Designing a minibinder for a DUF6036 domain protein

The surface this binder covers is made of helices and adjoining loops toward the C-terminal end of the target, a DUF6036 domain-containing protein from Carboxydothermus. The binder is a helical protein of 73 residues.

Target sequence: MIQSLKKITNIFEKEKIRYCLIGGLAVSFYAEPRSTFDIDILALWPEPQEIFFDILERNSVKFNYIKSSLADPVGDIIKAVIDNVSIDIIMARFPHEIDFVNNAIEVTIEEKEKFKIISLYDLIAQKLLAGGPKDLFDVAMLLKYNQKNISLDSLKLHLQKYKINLEPFLKFISIYEKDKGLF

Starting binder: SLFERAVKEFKKLSPEERKEFLEAFREVRKNGMKAMDRLVEVLEKLSPEFQRQFVTLYKEGTEEEIDEFLSLQ

The predicted pose of the binder on its target:
Amino acid sequence: MIQSLKKITNIFEKEKIRYCLIGGLAVSFYAEPRSTFDIDILALWPEPQEIFFDILERNSVKFNYIKSSLADPVGDIIKAVIDNVSIDIIMARFPHEIDFVNNAIEVTIEEKEKFKIISLYDLIAQKLLAGGPKDLFDVAMLLKYNQKNISLDSLKLHLQKYKINLEPFLKFISIYEKDKGLF
Amino acid sequence: SLFERAVKEFKKLSPEERKEFLEAFREVRKNGMKAMDRLVEVLEKLSPEFQRQFVTLYKEGTEEEIDEFLSLQ
């Protein structure tokens, strides 16, 4: 998995394609690992996107392109396969997604390879915007595992620029925590 | 089952409470966090037993169970 991920991110770096790792890999990085084989990358695609297709073809990357509609919650997707590893390359379409890519931080994974990853606060924002049950409980896990590194006041301020109010989430999670007496 | 327990408490609600809750819950499934404030406001006014059973279903239930709950009346 790491080798396949580095192959694609090396192509992006060579071609000056900005990206960040998102999804389950990002959650596993910030919270306790629950390993998934799905790799999701949010990227600023070259324009016109045929340039991106040409870059991938020149580098012998096998892929399929899936065009989004206006009703879809995410932008266009390139589904790549490198060394039998599936990698979804998602078009950053909305201003907040472009911000996630531009705010990405460089991290070292497994003490070996460097990658750009969505910031913790932007990951929380992404999950809150998605708003499904698993996304909301991912946020609860991220808050729990990163208590020392999170200021709720600074997080609330950060989320305000995406028009996200954190208080309804906190109230909702507290109902579950009160009932179970744990978390 | 989680579904059966949540339905049991749901049926103790008034018809007006059930309608308002399902409307709020459908909005969260459609619009995510943007609609969560309304769901929490509605949920806080409902019986504590329903609150507990619903939040447990929401976290631990399957997508099929959650979708079936949304089809209730």

At the outset, binder helix 3 lies against target L128, P168, F169, K171, F172 and I175. Helix 4 shares the last two and also reaches target P133, L136, F137, Y176 and D179. Throughout, residues numbered above 100 are the target's and the rest are the binder's. Every structure and every effect on binding here is computed, and none is measured. Each round modifies the running best, initially the starting binder.

1. Q: How would you characterise the impact of Q51F/T56R on the bound state? A: It is predicted to be destabilised. In helix 4, Q51 only grazes target I175, and T56 grazes Y176 and D179. Both replacements are bulkier and might crowd this edge, but the variant cannot be placed reliably, so the cause stays open.

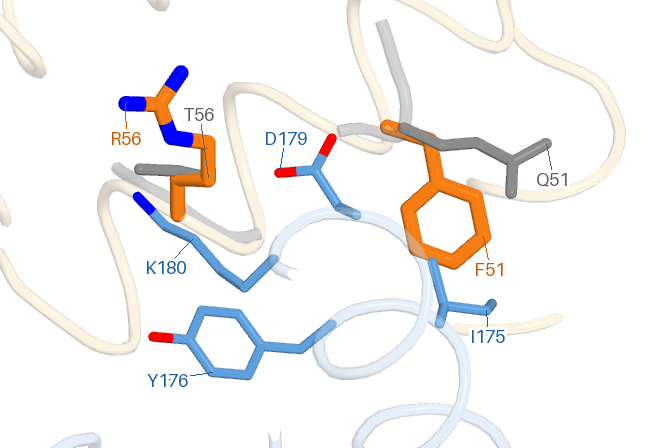
Q51F/T56R near target I175, Y176, D179 and K180, with old side chains in gray, new ones in orange and target residues in blue. The close-ups each come from a single predicted structure, whose polar contacts are dashed; the text goes by what most predictions agree on, which may be fewer bonds.

2. Q: Does D37L/E44R outperform the running best in binding the target? A: No, it is predicted to underperform. In helix 3, D37 rests on target P168 and E44 brushes K171. An arginine beside that lysine could be repelled, though without a dependable bound model we cannot separate the two substitutions.

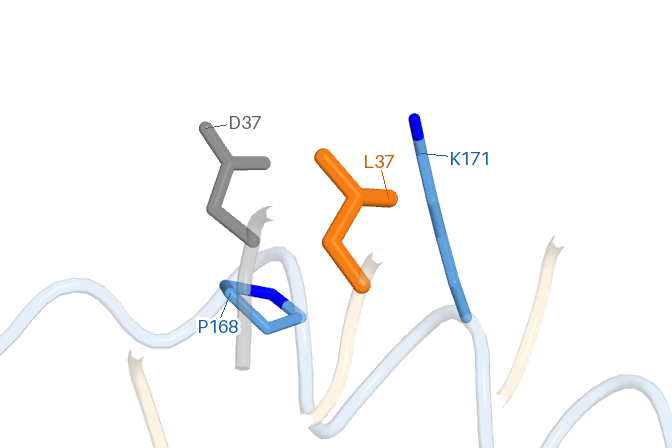
D37L beside target P168 and K171.

3. Q: What happens to binding when the binder carries D37M? A: Predicted binding stays about level. Methionine takes over aspartate's contact with target P168, while binder M33 and V40 lose theirs. The greasier side chain seems only to redistribute contact around the proline, and it is not kept.

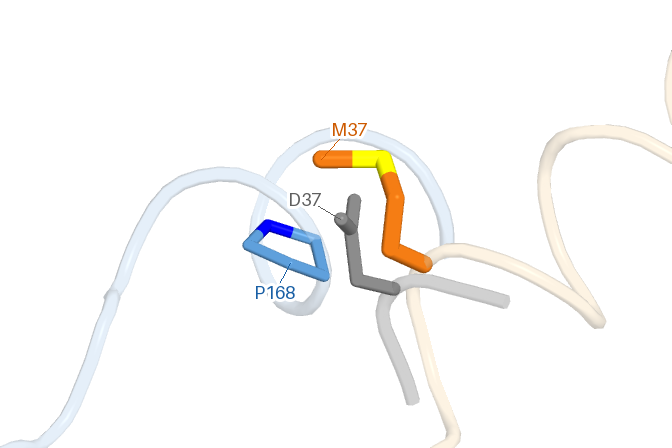
D37M beside target P168.

4. Q: Does E17Q/L39F bind less well than the running best? A: No, it is predicted to bind better. Position 17, in helix 2, has no lasting target contact in either form. In helix 3, L39 hardly reaches target F172, whereas F39 settles against it, although V40 lets go of P168. The aromatic pairing is the likelier cause, but it is not tested alone. Both substitutions carry forward.

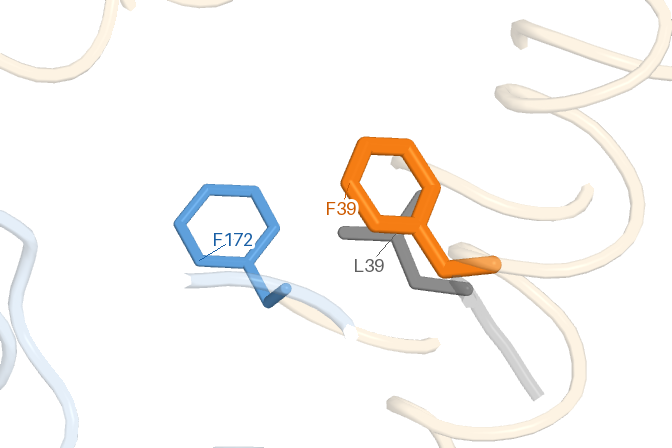
L39F beside target F172.

5. Q: How does M36W/R52V affect the bound state? A: Its predicted stability is about the same. M36 lies against target P168 and F172; the larger tryptophan keeps F172 and trades P168 for L136 and F169. V52 still touches target D179 but cannot form arginine's salt bridge. Nearby contacts also shift, and gains may offset losses. The running best stands.

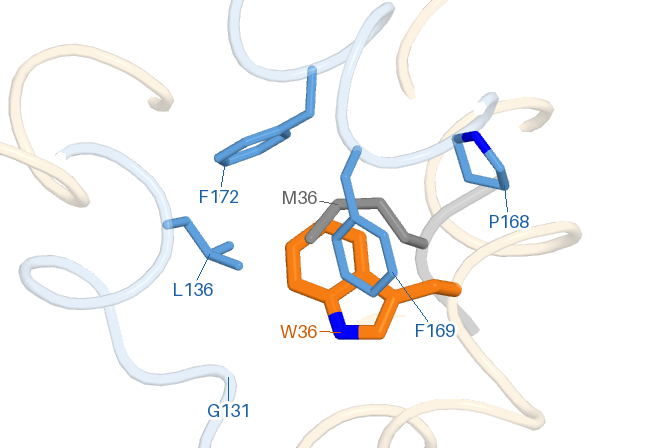
M36W among target L136, P168, F169 and F172.

6. Q: Is it correct to say that T56S outperforms the running best? A: Incorrect; the prediction is worse. T56 skims target D179, while serine skims Y176 and K180, and binder Y58 gains contact with L136. These changes do not explain the decline.

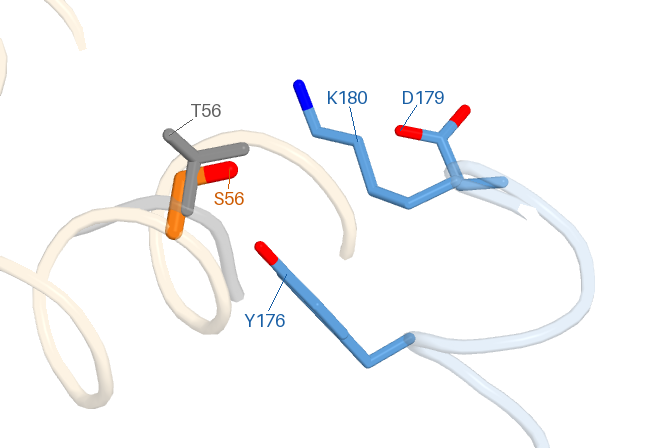
T56S near target Y176, D179 and K180.

7. Q: What becomes of binding with K59F? A: Predicted binding improves greatly. K59, in helix 4, lies along target F137 and Y176 and hydrogen-bonds to the tyrosine. Phenylalanine gives up that bond, keeps both neighbours and adds L136, F172 and I173. Binder Y58 also gains L136, and E60 leans on Y176. This hydrophobic pocket apparently suits a ring much better than a charged chain. K59F joins the running best.

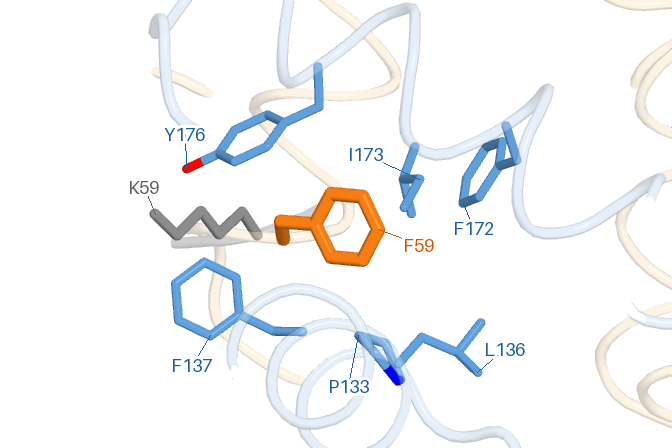
K59F among target L136, F137, F172, I173 and Y176.

8. Q: Is E60Q/G61L a weaker binder than the running best? A: Yes, it is predicted to be weaker. E60 rests on target Y176, hydrogen-bonds to it and forms a salt bridge with K180. Neutral glutamine holds none of these, and binder F59 loses Y176 too. In the loop, G61 grazes target K134 and leucine merely grazes P133 as well. The lost glutamate contacts are a plausible cause, though replacing a flexible glycine may also cost something.

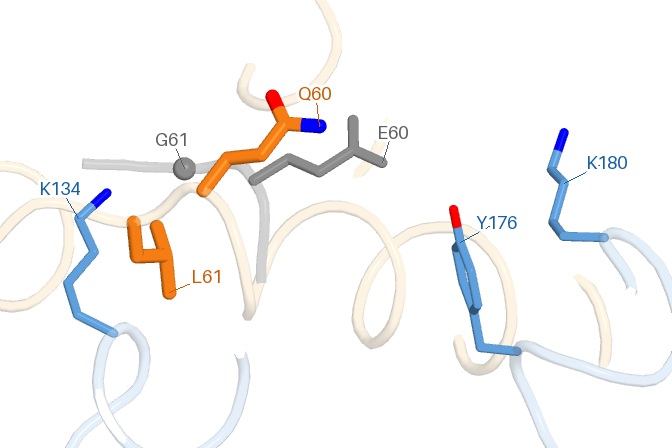
E60Q/G61L near target K134, Y176 and K180.

9. Q: How would you describe the effect of V40A/F59L on the bound state? A: It is predicted to be strongly destabilised. Shortening V40 keeps target K171 but loses F172. Leucine at 59 retains most of the pocket but misses I173. New contacts elsewhere, including a salt bridge from binder E44 to K171, do not compensate. Both smaller side chains probably leave hydrophobic surface less well covered.

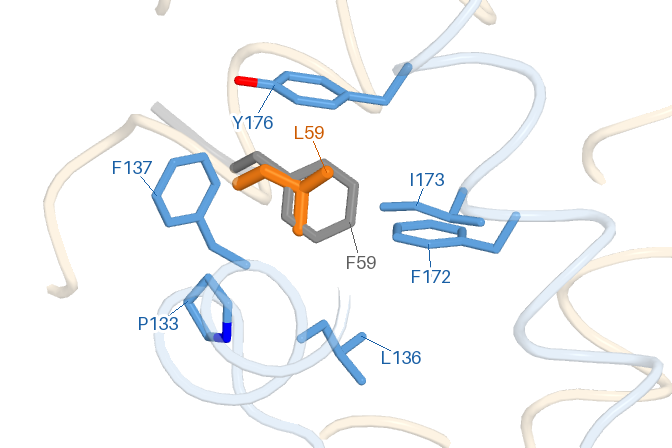
F59L among target L136, F137, F172, I173 and Y176.

10. Q: Does L43A/R52D outdo the running best? A: No, its predicted binding is far worse. L43 covers target F172 and I175, which alanine no longer reaches. R52 lies against target D179, whereas aspartate only brushes I175. Lost hydrophobic contact and an acid placed near another acid could both contribute.

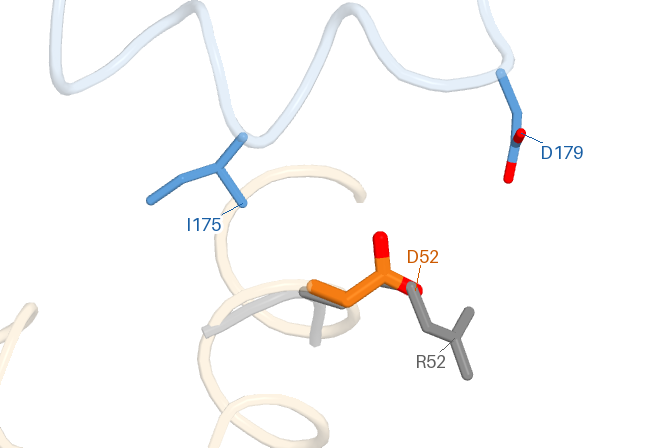
R52D near target I175 and D179.

11. Q: What happens to binding with V55Y/F59W? A: It is expected to deteriorate sharply. V55 nestles among target F172, I175 and Y176, next to the pocket that holds F59. Enlarging both may overfill the centre of the interface, but no trustworthy bound arrangement emerges to confirm this.

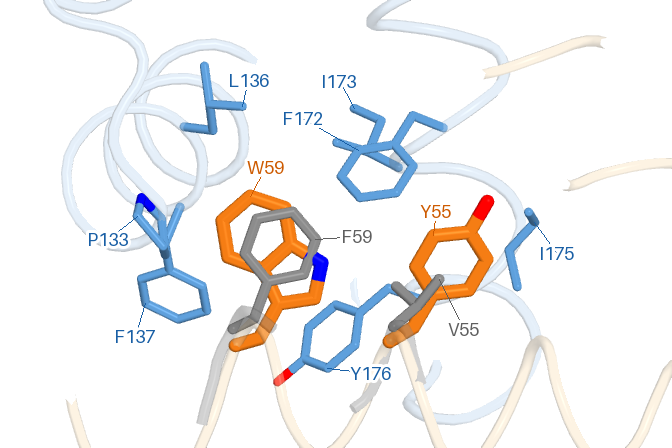
V55Y/F59W laid onto the earlier design's pose, among target F137, F172, I175 and Y176.

12. Q: Does Y58I bind less well than the running best? A: Yes, far less well in the prediction. Y58, in helix 4, spans target P133, L136 and F172, while isoleucine keeps only F172. This lone substitution suggests that hydrophobicity is not enough here, and that tyrosine's long, flat shape matters.

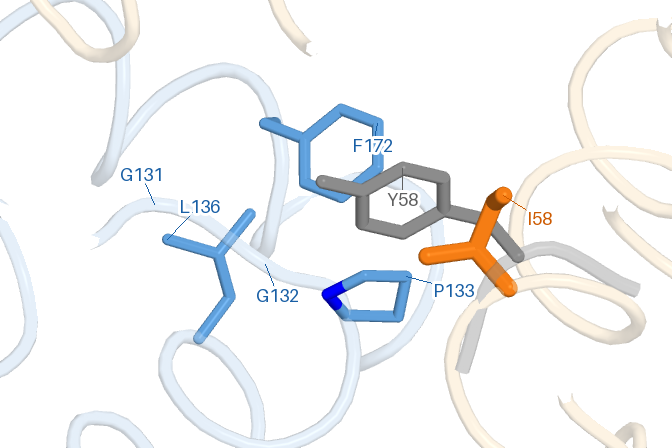
Y58I near target P133, L136 and F172.

13. Q: What is the impact of R52N/Y58M on the bound state? A: The model strongly destabilises it. The pair removes the arginine beside target D179 and the ring spanning P133, L136 and F172. The variant's placement is too uncertain to read new contacts, though round 12 makes losing the tyrosine a reasonable suspect.

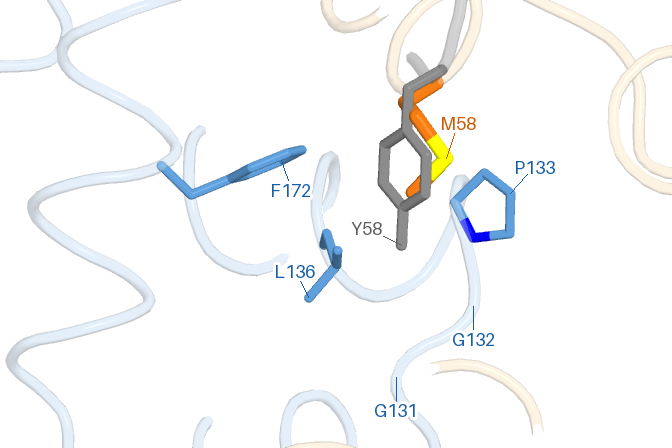
Y58M near target P133, L136 and F172.

14. Q: Is it correct to say that R52V/F59W beats the running best? A: Incorrect; it is predicted to do far worse. V52 stays against target D179. W59 reaches A140 but loses I173, and binder R29 picks up P133. Since R52V was part of a neutral pair in round 5, suspicion falls on tryptophan, which may fit the pocket poorly despite its many neighbours.

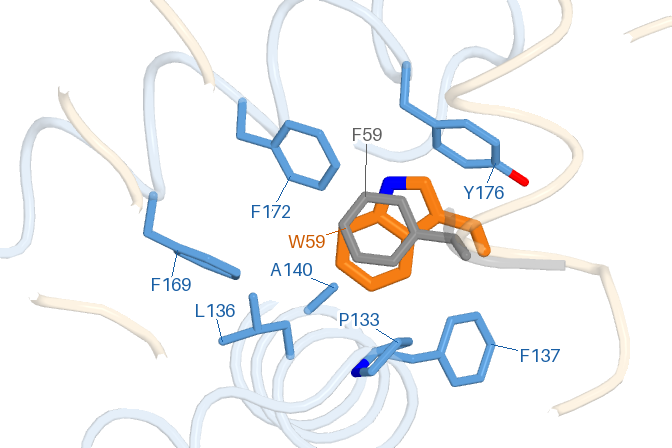
F59W among target L136, F137, A140, F172 and Y176.

15. Q: How does binding respond to V55D/E60W? A: Predicted binding falls steeply, and no reliable pose is found. Aspartate would put a charge where valine meets target F172, I175 and Y176. Tryptophan cannot reproduce glutamate's salt bridge to K180. Either change could be costly.

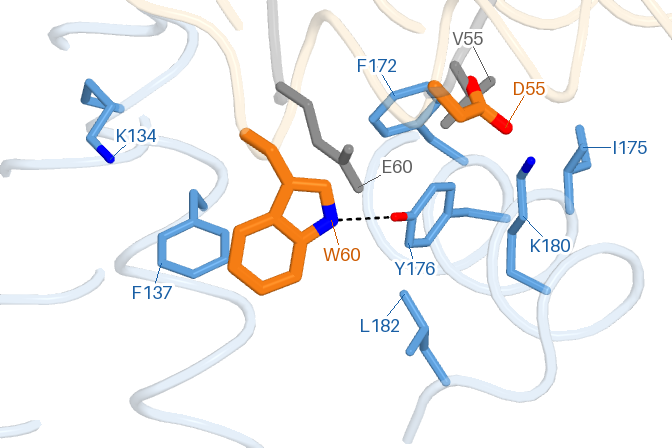
V55D/E60W near target F172, I175, Y176 and K180.

16. Q: Does Y58L/E60H bind more weakly than the running best? A: Yes, much more weakly by prediction. Leucine lacks the ring that reaches target P133 and L136, and histidine lacks the negative charge that pairs with K180. This agrees with earlier rounds, but the new contacts are too uncertain to interpret.

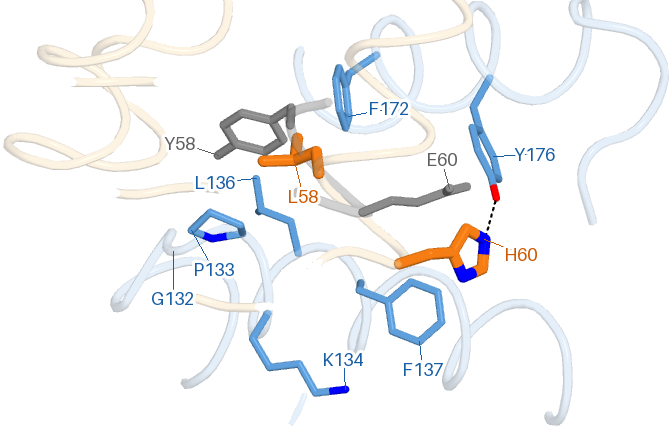
Y58L/E60H near target P133, L136, F172 and Y176.

17. Q: How would you characterise the bound state with T56G/Y58H? A: It is predicted to be much less stable. Glycine loses threonine's faint contacts with target Y176, D179 and K180, and may loosen helix 4. Histidine touches P133, L136 and F172 just as tyrosine does, so contacts alone explain little, although its smaller, more polar ring may suit them less.

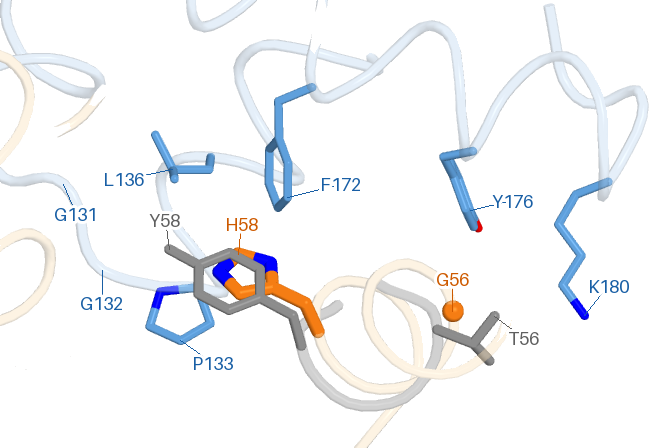
T56G/Y58H near target P133, L136, F172 and Y176.

18. Q: Does F25Y/E44L outperform the running best? A: Yes, it is predicted to bind better. Position 25, in helix 2, makes no persistent target contact either way. E44 only brushes target K171, whereas leucine sits against I175, and binder R29 gains P133. Leucine plausibly extends helix 3's hydrophobic face, though an indirect effect of F25Y is possible. Both are kept.

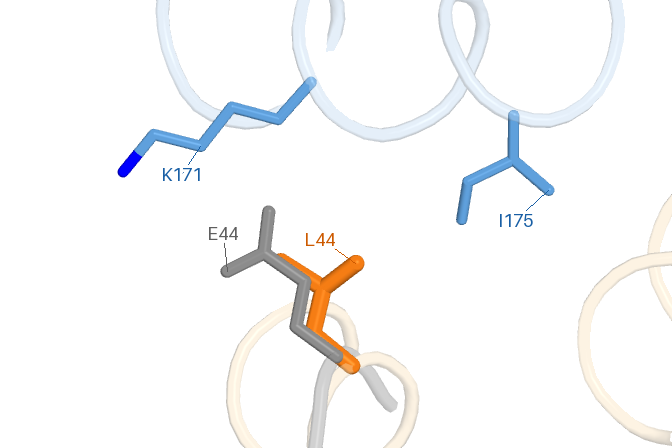
E44L beside target K171 and I175.

The best design overall carries E17Q/F25Y/L39F/E44L/K59F. It has a confidently modelled interface and is predicted to bind far better than the starting binder.

Final binder: SLFERAVKEFKKLSPEQRKEFLEAYREVRKNGMKAMDRFVEVLLKLSPEFQRQFVTLYFEGTEEEIDEFLSLQ

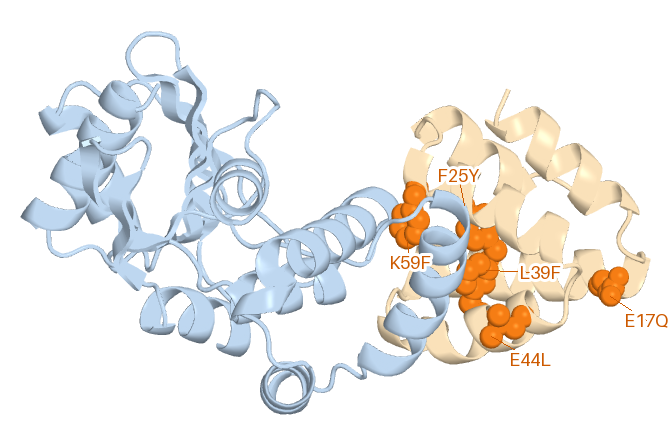
The final complex, with the target in pale blue, the binder in pale orange and side chains that differ from the start as orange spheres.

So what does this target want? The predictions favor close hydrophobic cover around target F172, supplied by binder M36, F39, V40, L43, V55, Y58 and F59. The clearest preferences are phenylalanine at 59, in the pocket of target L136, F137, F172, I173 and Y176, and tyrosine at 58, reaching P133 and L136. Evidence from paired substitutions also favors phenylalanine at 39, leucines at 43 and 44 against target I175, and a compact valine at 55.

At the rim, the predictions favor keeping T56 and a glutamate at 60, beside target Y176 and K180. R52 pairs with target D179 in the final model, although valine there appears in a neutral variant. Position 37 tolerates methionine without gain.

They argue against replacing Y58 and, less directly, against leucine or tryptophan at 59, alanine at 40 or 43, bulk or charge at 55, and an acid at 52.